The starting design is a 119-residue nanobody against EACC1 (effector-associated constant component) from Streptomyces, possibly a single domain of that protein. Every structure and binding outcome here is computed, with nothing measured in the laboratory.

Target: MDIGGAVATAEISVLSEAPVADAESLTGWLTGESELVGRVGRTGLPPGPGELGSVLDTVTVALGTGGTITALIASLRTWLAHPRRSDIRLKVRREGGPTVEIDGKRVKRADVEKMLRLALEEDQEQHQDPGTGE

Starting nanobody: QVKLQESGGGLVQPGESLTLSCAVSVRISDLNQAGWYRQAPGKQREMVASIFDSGATIYLDSVKGRFTVSRDNTKNTVKLQMNSLKPEDTAIYYCNASKTTPRGTYDYWGQGTQVTVSS

Backbone model:
């Protein structure tokens, strides 16, 4: 089987009063994680209707292996748990997957990991057996 | 101990609609997330739609705009409205729910209901 080079990329867009600065903070945080070294980058979203050009408010992560995804989820959860930011929201997606918006101030802590897994993981079959709830 | 029971599956023609329903044995407000997965023969199970206690929803890109997930706390049900059905939507659809406790996150699954879209 031929693996066609880089695997999927996660995009984490920062929505805040200072999105470029917060994206820079997130980049530094993720780069400190050993499983993510060399995989973290920056980009901007294309402008929407009524918006001026791109800003560098988006962190990208090359997802490689399942260990990369696990590390990214844990690192994002911990970063969002820090109380020093009052109005940060993250928009998380991977290529071909759903887009998940997480409001760091309002999201229940119990939900964060599940939301991130829905955005970033492709396959959950190994965890559950359908139809055996008894 | 949470039990989920799907209903509403069936055979339809392309372009038609179906509504799936999932009866939940506990208060839906006691669950963090509920939603729908599907599995076609020979394929991996995939998330179709999810709804959280907050009201936030997440959809598989290929169904966005056609499918709507909702919950009814009064009737303790989770519903999936499926419009503009296509043959590629043919699958067994499973109701799923999650509850997070201090000891971990637990996932619950229904038995599945068949949806078949044929020309």
């Amino acid at each position: 089987m031929d693996i066609g080079g880089a695997v999927a990329t996660a995009e984490i867009s920062v929505l805040s009063e200072a999105p470029v600065a917060d994206a820079e903070s997130l980049t530094g945080w993720l780069t400190g994680e050993s499983e993510l070294v060399g995989r973290v980058g920056r980009t901007g979203l294309p402008p929407g209707p009524g918006e001026l050009g791109s800003v560098l408010d988006t962190v990208t992560v090359a997802l490689g292996t399942g260990g990369t995804i696990t590390a990214l989820i844990a690192s994002l959860r911990t970063w969002l748990a820090h109380p020093r930011r009052s109005d940060i929201r993250l928009k998380v997606r991977r290529e071909g997957g759903p887009t998940v918006e997480i409001d760091g101030k309002r999201v229940k802590r119990a939900d964060v990991e599940k939301m991130l897994r829905l955005a970033l993981e492709e396959d959950q079959e190994q965890h559950q057996d359908p139809g055996t709830g008894e | 101990q949470v039990k989920l029971q799907e209903s509403g599956g069936g055979l339809v023609q392309p372009g038609e609609s179906l509504t799936l329903s999932c009866a939940v044995s506990v208060r839906i407000s006691d669950l963090n997330q509920a939603g729908w997965y599907r599995q076609a023969p020979g394929k991996q199970r995939e998330m179709v739609a999810s709804i959280f206690d907050s009201g936030a929803t997440i959809y598989l890109d290929s169904v966005k705009g056609r499918f709507t997930v909702s919950r009814d706390n009064t009737k303790n049900t989770v519903k999936l409205q499926m419009n503009s059905l296509k043959p590629e939507d043919t699958a067994i659809y499973y109701c799923n729910a999650s509850k997070t406790t201090p000891r971990g996150t637990y996932d619950y699954w229904g038995q599945g209901t068949q949806v078949t879209v044929s020309s």

Numbering is sequential along each chain, not by an antibody scheme. The nanobody sits mainly against the target helix carrying A110, D111, K114, M115 and L118. Its CDR2 also reaches target P98, V100 and K108, while its framework touches P98, D123, Q124 and P130. Each round edits the template, the best design so far.

## Round 1: T100W

Binder T100, in CDR3, rests on target A110 and hydrogen-bonds to its backbone. Would T100W be predicted to bind less well than the template?

Result: No, about as well. The pose shifts, and W100 lies against target K114 and R117. Binder D53 trades its salt bridge to K108 for one to K114, and binder S54 gains a hydrogen bond to D111. Gains and losses seem to cancel, and the template stays.

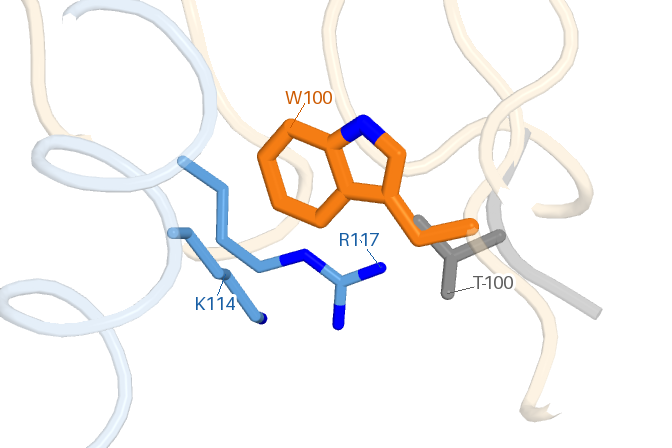
T100W in the new pose near target K114 and R117, with the old side chain gray, the new orange and target residues blue. These views use one predicted model apiece and draw its polar contacts as dashes; the text goes by what most predictions agree on, which may be fewer bonds.

## Round 2: F52Y

Binder F52, in CDR2, nestles among target D111, K114, M115 and L118. Does F52Y send predicted binding up, down or flat?

Result: Down. No reliable pose emerges. The added hydroxyl may not fit this largely greasy patch.

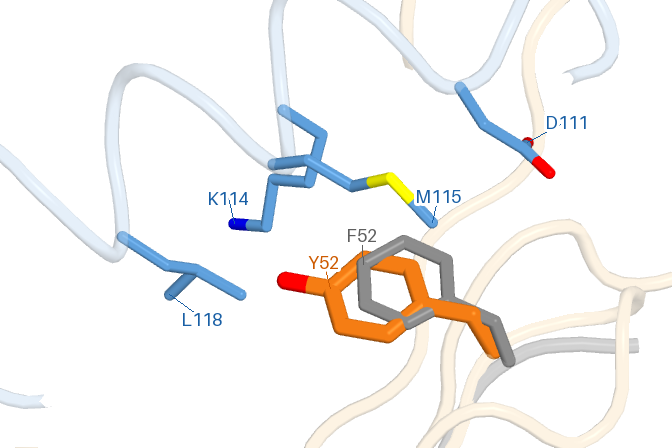
F52Y overlaid on the template's pose, with target D111, K114, M115 and L118.

## Round 3: S50N and D107Y

Binder S50 in CDR2 grazes target L118, and D107 in CDR3 forms a salt bridge with target K114. With S50N and D107Y, is the modelled binding tighter or looser?

Result: Looser, with an uncertain pose. Removing K114's charge partner may hurt, but the two edits cannot be separated.

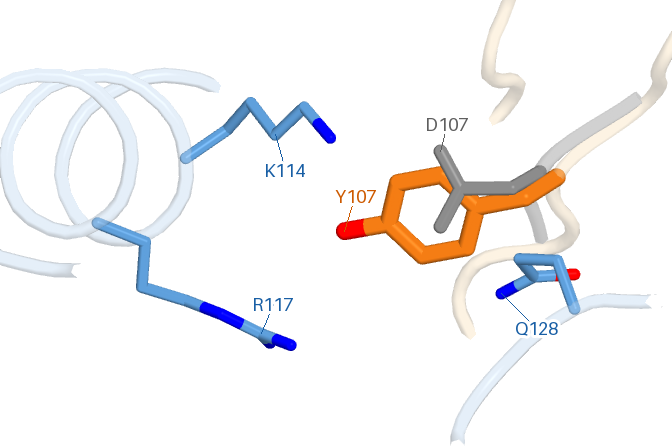
D107Y overlaid on the template's pose, with target K114, R117 and Q128.

## Round 4: F52L

The template still has F52 against target D111, K114, M115 and L118. Could F52L weaken the predicted interaction?

Result: Yes, it likely does, and the placement becomes unclear. Since both leucine and tyrosine lose, the site appears to prefer a flat ring without a polar tip.

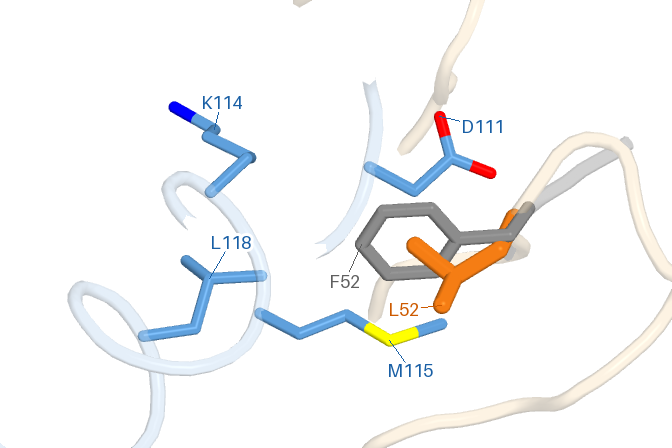
F52L overlaid on the template's pose, with target D111, K114, M115 and L118.

## Round 5: Y59I, S98E and D107L

Binder Y59 in CDR2 brushes target P98. In CDR3, S98 brushes target K114 and D107 pairs with it. Would Y59I, S98E and D107L together be expected to bind less well?

Result: Yes, less well. Without a dependable pose, it is unclear which edit costs, or whether E98 can reach K114.

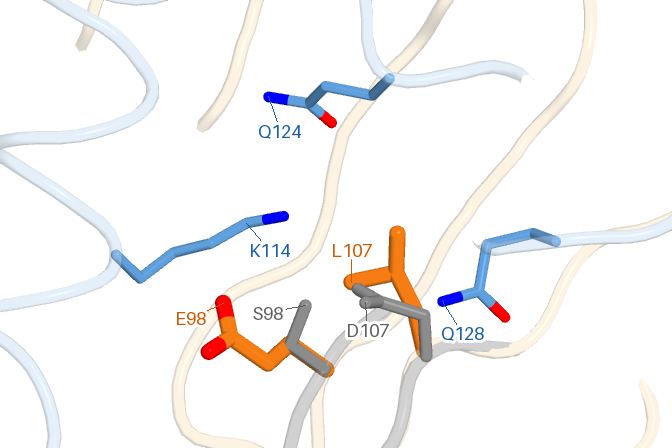
D107L and S98E overlaid on the template's pose, with target K114, Q124 and Q128.

## Round 6: Q33Y and T100W

Binder Q33, in CDR1, leans on target K114, and T100 holds target A110. With Q33Y and T100W, is predicted binding up, down or flat?

Result: Up, and this becomes the template. Y33 covers K114 and L118, while W100 covers A110, D111 and K114. Binder S54 gains a hydrogen bond to D111, and I58 reaches M115. The gain comes despite binder D53 nearing the like-charged D111 and D107 losing its salt bridge.

Because T100W alone changes little, Y33 probably matters, by itself or with W100. Aromatic rings pack well along a lysine's hydrocarbon stem.

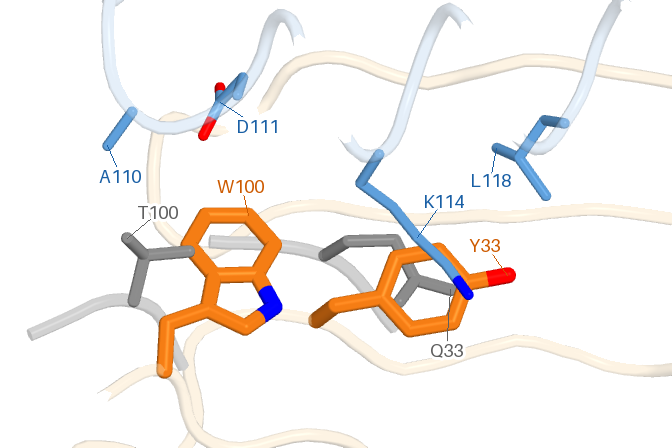
T100W and Q33Y with target A110, D111, K114 and L118.

## Round 7: Y33L, W100L and Y108V

Binder Y33 and W100 both contact target K114, while Y108 in CDR3 has no lasting target contact. Do Y33L, W100L and Y108V make a tighter or looser binder in the prediction?

Result: Much looser, with no settled pose. Losing the rings around K114 is a plausible cause, though Y108V may contribute.

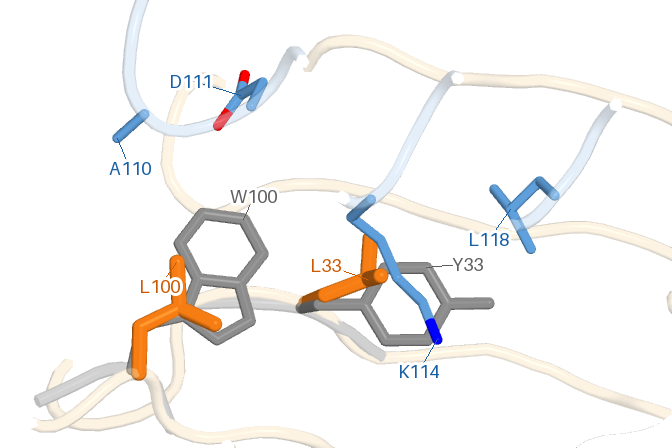
W100L and Y33L overlaid on the template's pose, with target A110, D111, K114 and L118.

## Round 8: R103Y

Binder R103, in CDR3, makes no consistent contact with the target. Could R103Y weaken the computed interaction?

Result: Unlikely; it should strengthen it, and the edit joins the template. Y103 makes no lasting contact either, so the contacts do not explain the gain.

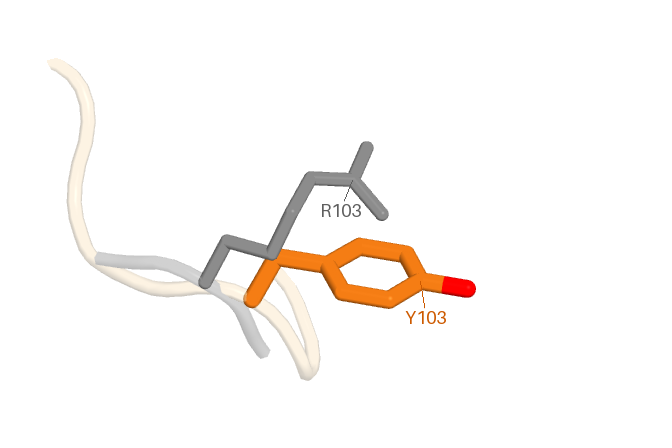
R103Y, with no target residue near enough to draw.

## Round 9: Y59W

Binder Y59 only skims target P98. Would Y59W be predicted to bind less well?

Result: Yes, far less well, and the pose is uncertain. So light a contact explains little, though the larger ring might disturb CDR2.

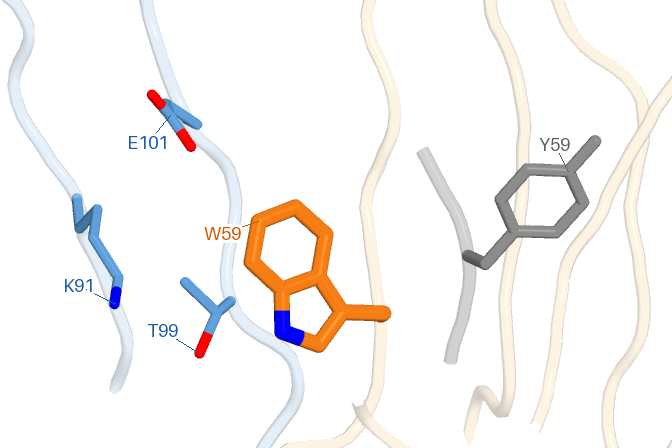
Y59W with target K91, T99 and E101.

## Round 10: D53F, I58Y and W100Y

Binder D53 pairs with target K108 and lies near D111, I58 contacts V100 and M115, and W100 rests on K114. Do D53F, I58Y and W100Y move predicted binding up, down or leave it flat?

Result: Sharply down, with no trustworthy pose. Three contacting positions change at once, so none can be singled out.

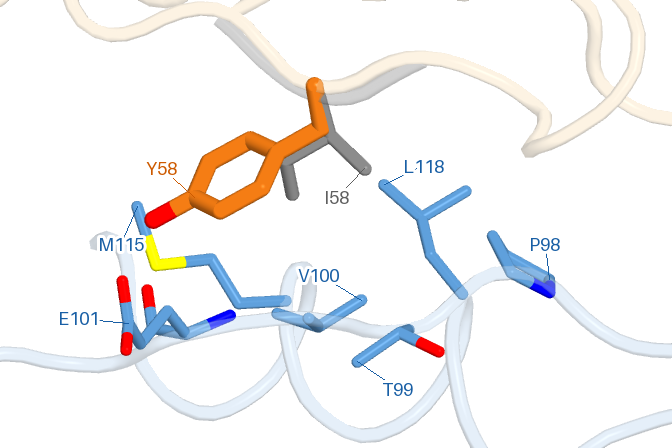
I58Y overlaid on the template's pose, with target P98, T99, V100, E101, M115 and L118.

## Round 11: S98D

Binder S98 now has no persistent target contact. Is S98D modelled as tighter or looser than the template?

Result: Tighter, and it is carried forward. The pose shifts, and D98 forms a salt bridge with target K114 while binder D53 loses its bridge to K108. Pairing the charge of a lysine already flanked by rings probably outweighs that loss. Round 5 also puts an acid here, but a longer one, alongside other edits and without those rings.

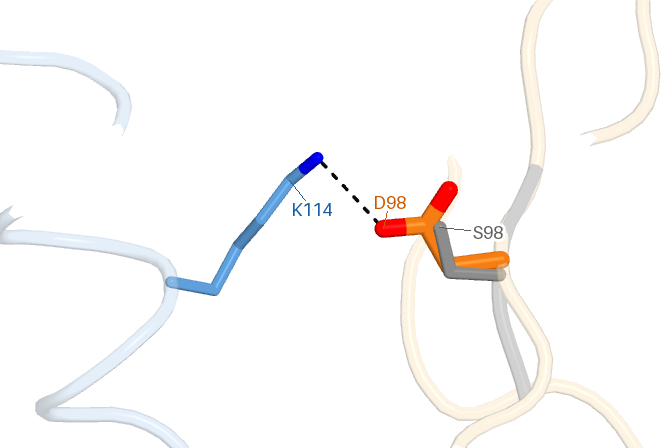
S98D with target K114.

## Round 12: Y33K

Binder Y33 lies against target K114 and L118. Could Y33K weaken the predicted interaction?

Result: Yes, greatly, leaving no convincing pose. The edit likely sacrifices ring packing and sets a positive charge beside K114.

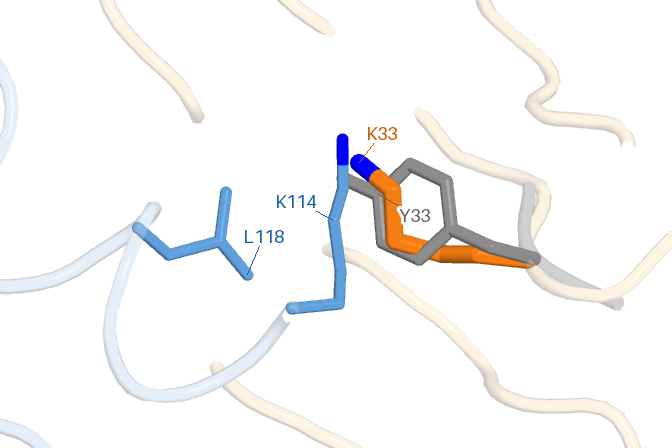
Y33K overlaid on the template's pose, with target K114 and L118.

## Round 13: S54N

Binder S54, in CDR2, touches target K108 and hydrogen-bonds to D111. Would S54N be expected to bind less well?

Result: Yes, far less well, and its placement is unresolved. Asparagine can hydrogen-bond too, but its amide may not match the geometry of serine's hydroxyl.

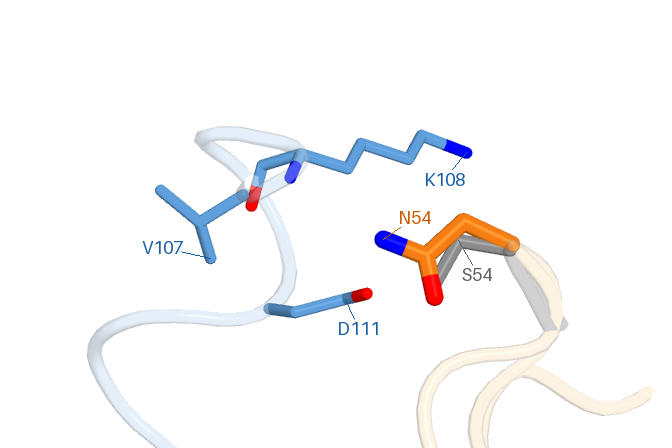
S54N overlaid on the template's pose, with target V107, K108 and D111.

## Round 14: A56P, K99R and D107S

Binder A56, in CDR2, grazes target M115, while K99 and D107 in CDR3 have no regular target contacts. With A56P, K99R and D107S, is computed binding up, down or flat?

Result: Up, and all three enter the template. P56 sits against M115, while R99 and S107 stay out of steady contact. Proline may add nonpolar packing and stiffen the loop, but its share of the gain is not isolated.

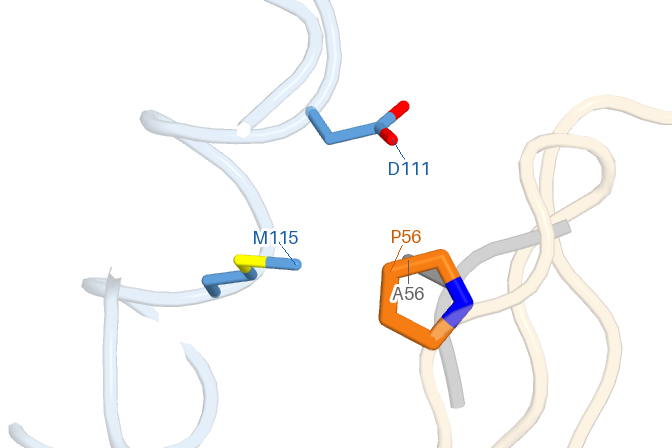
A56P with target D111 and M115.

## Round 15: S54Q

Binder S54 still contacts target K108 and bonds to D111. Is S54Q predicted to be tighter or looser?

Result: Looser. Q54 keeps the K108 contact but loses the hydrogen bond to D111. Both amides fare worse than serine, suggesting that a short hydroxyl suits this spot.

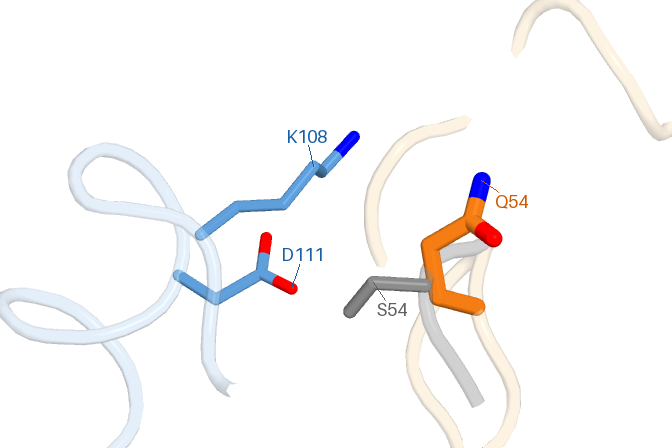
S54Q with target K108 and D111.

## What this target wants

The best design comes from round 14 and carries Q33Y, A56P, S98D, K99R, T100W, R103Y and D107S. It is predicted to bind far better than the start, with a confidently modelled interface.

Final nanobody: QVKLQESGGGLVQPGESLTLSCAVSVRISDLNYAGWYRQAPGKQREMVASIFDSGPTIYLDSVKGRFTVSRDNTKNTVKLQMNSLKPEDTAIYYCNADRWTPYGTYSYWGQGTQVTVSS

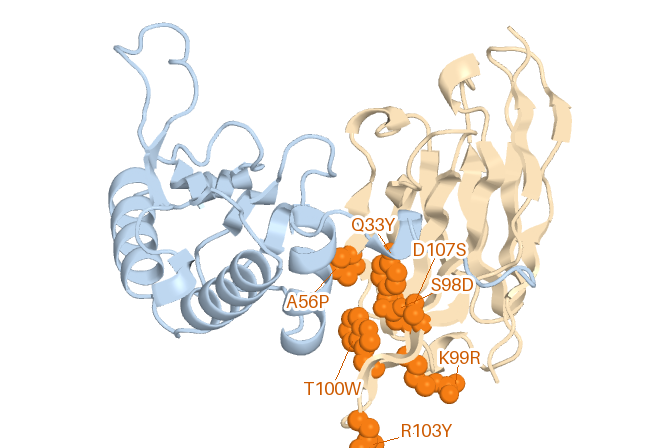
The final complex, with the target pale blue, the binder pale orange and side chains that differ from the start as orange spheres.

The predictions favor surrounding target K114 with binder rings, Y33, F52 and W100, and pairing its charge with binder D98. Y33 and F52 also cover target L118, and a small hydroxyl at binder 54 serves target D111. Nonpolar P56, I58 and M47 meet target M115, V100 and P98, while framework D61 hydrogen-bonds to target T99 and R45 rests on Q126.

The predictions disfavor lysine at binder 33, leucine or tyrosine at 52, amides at 54 and tryptophan at 59. Above all, they favor keeping aromatic packing and a negative partner around target K114.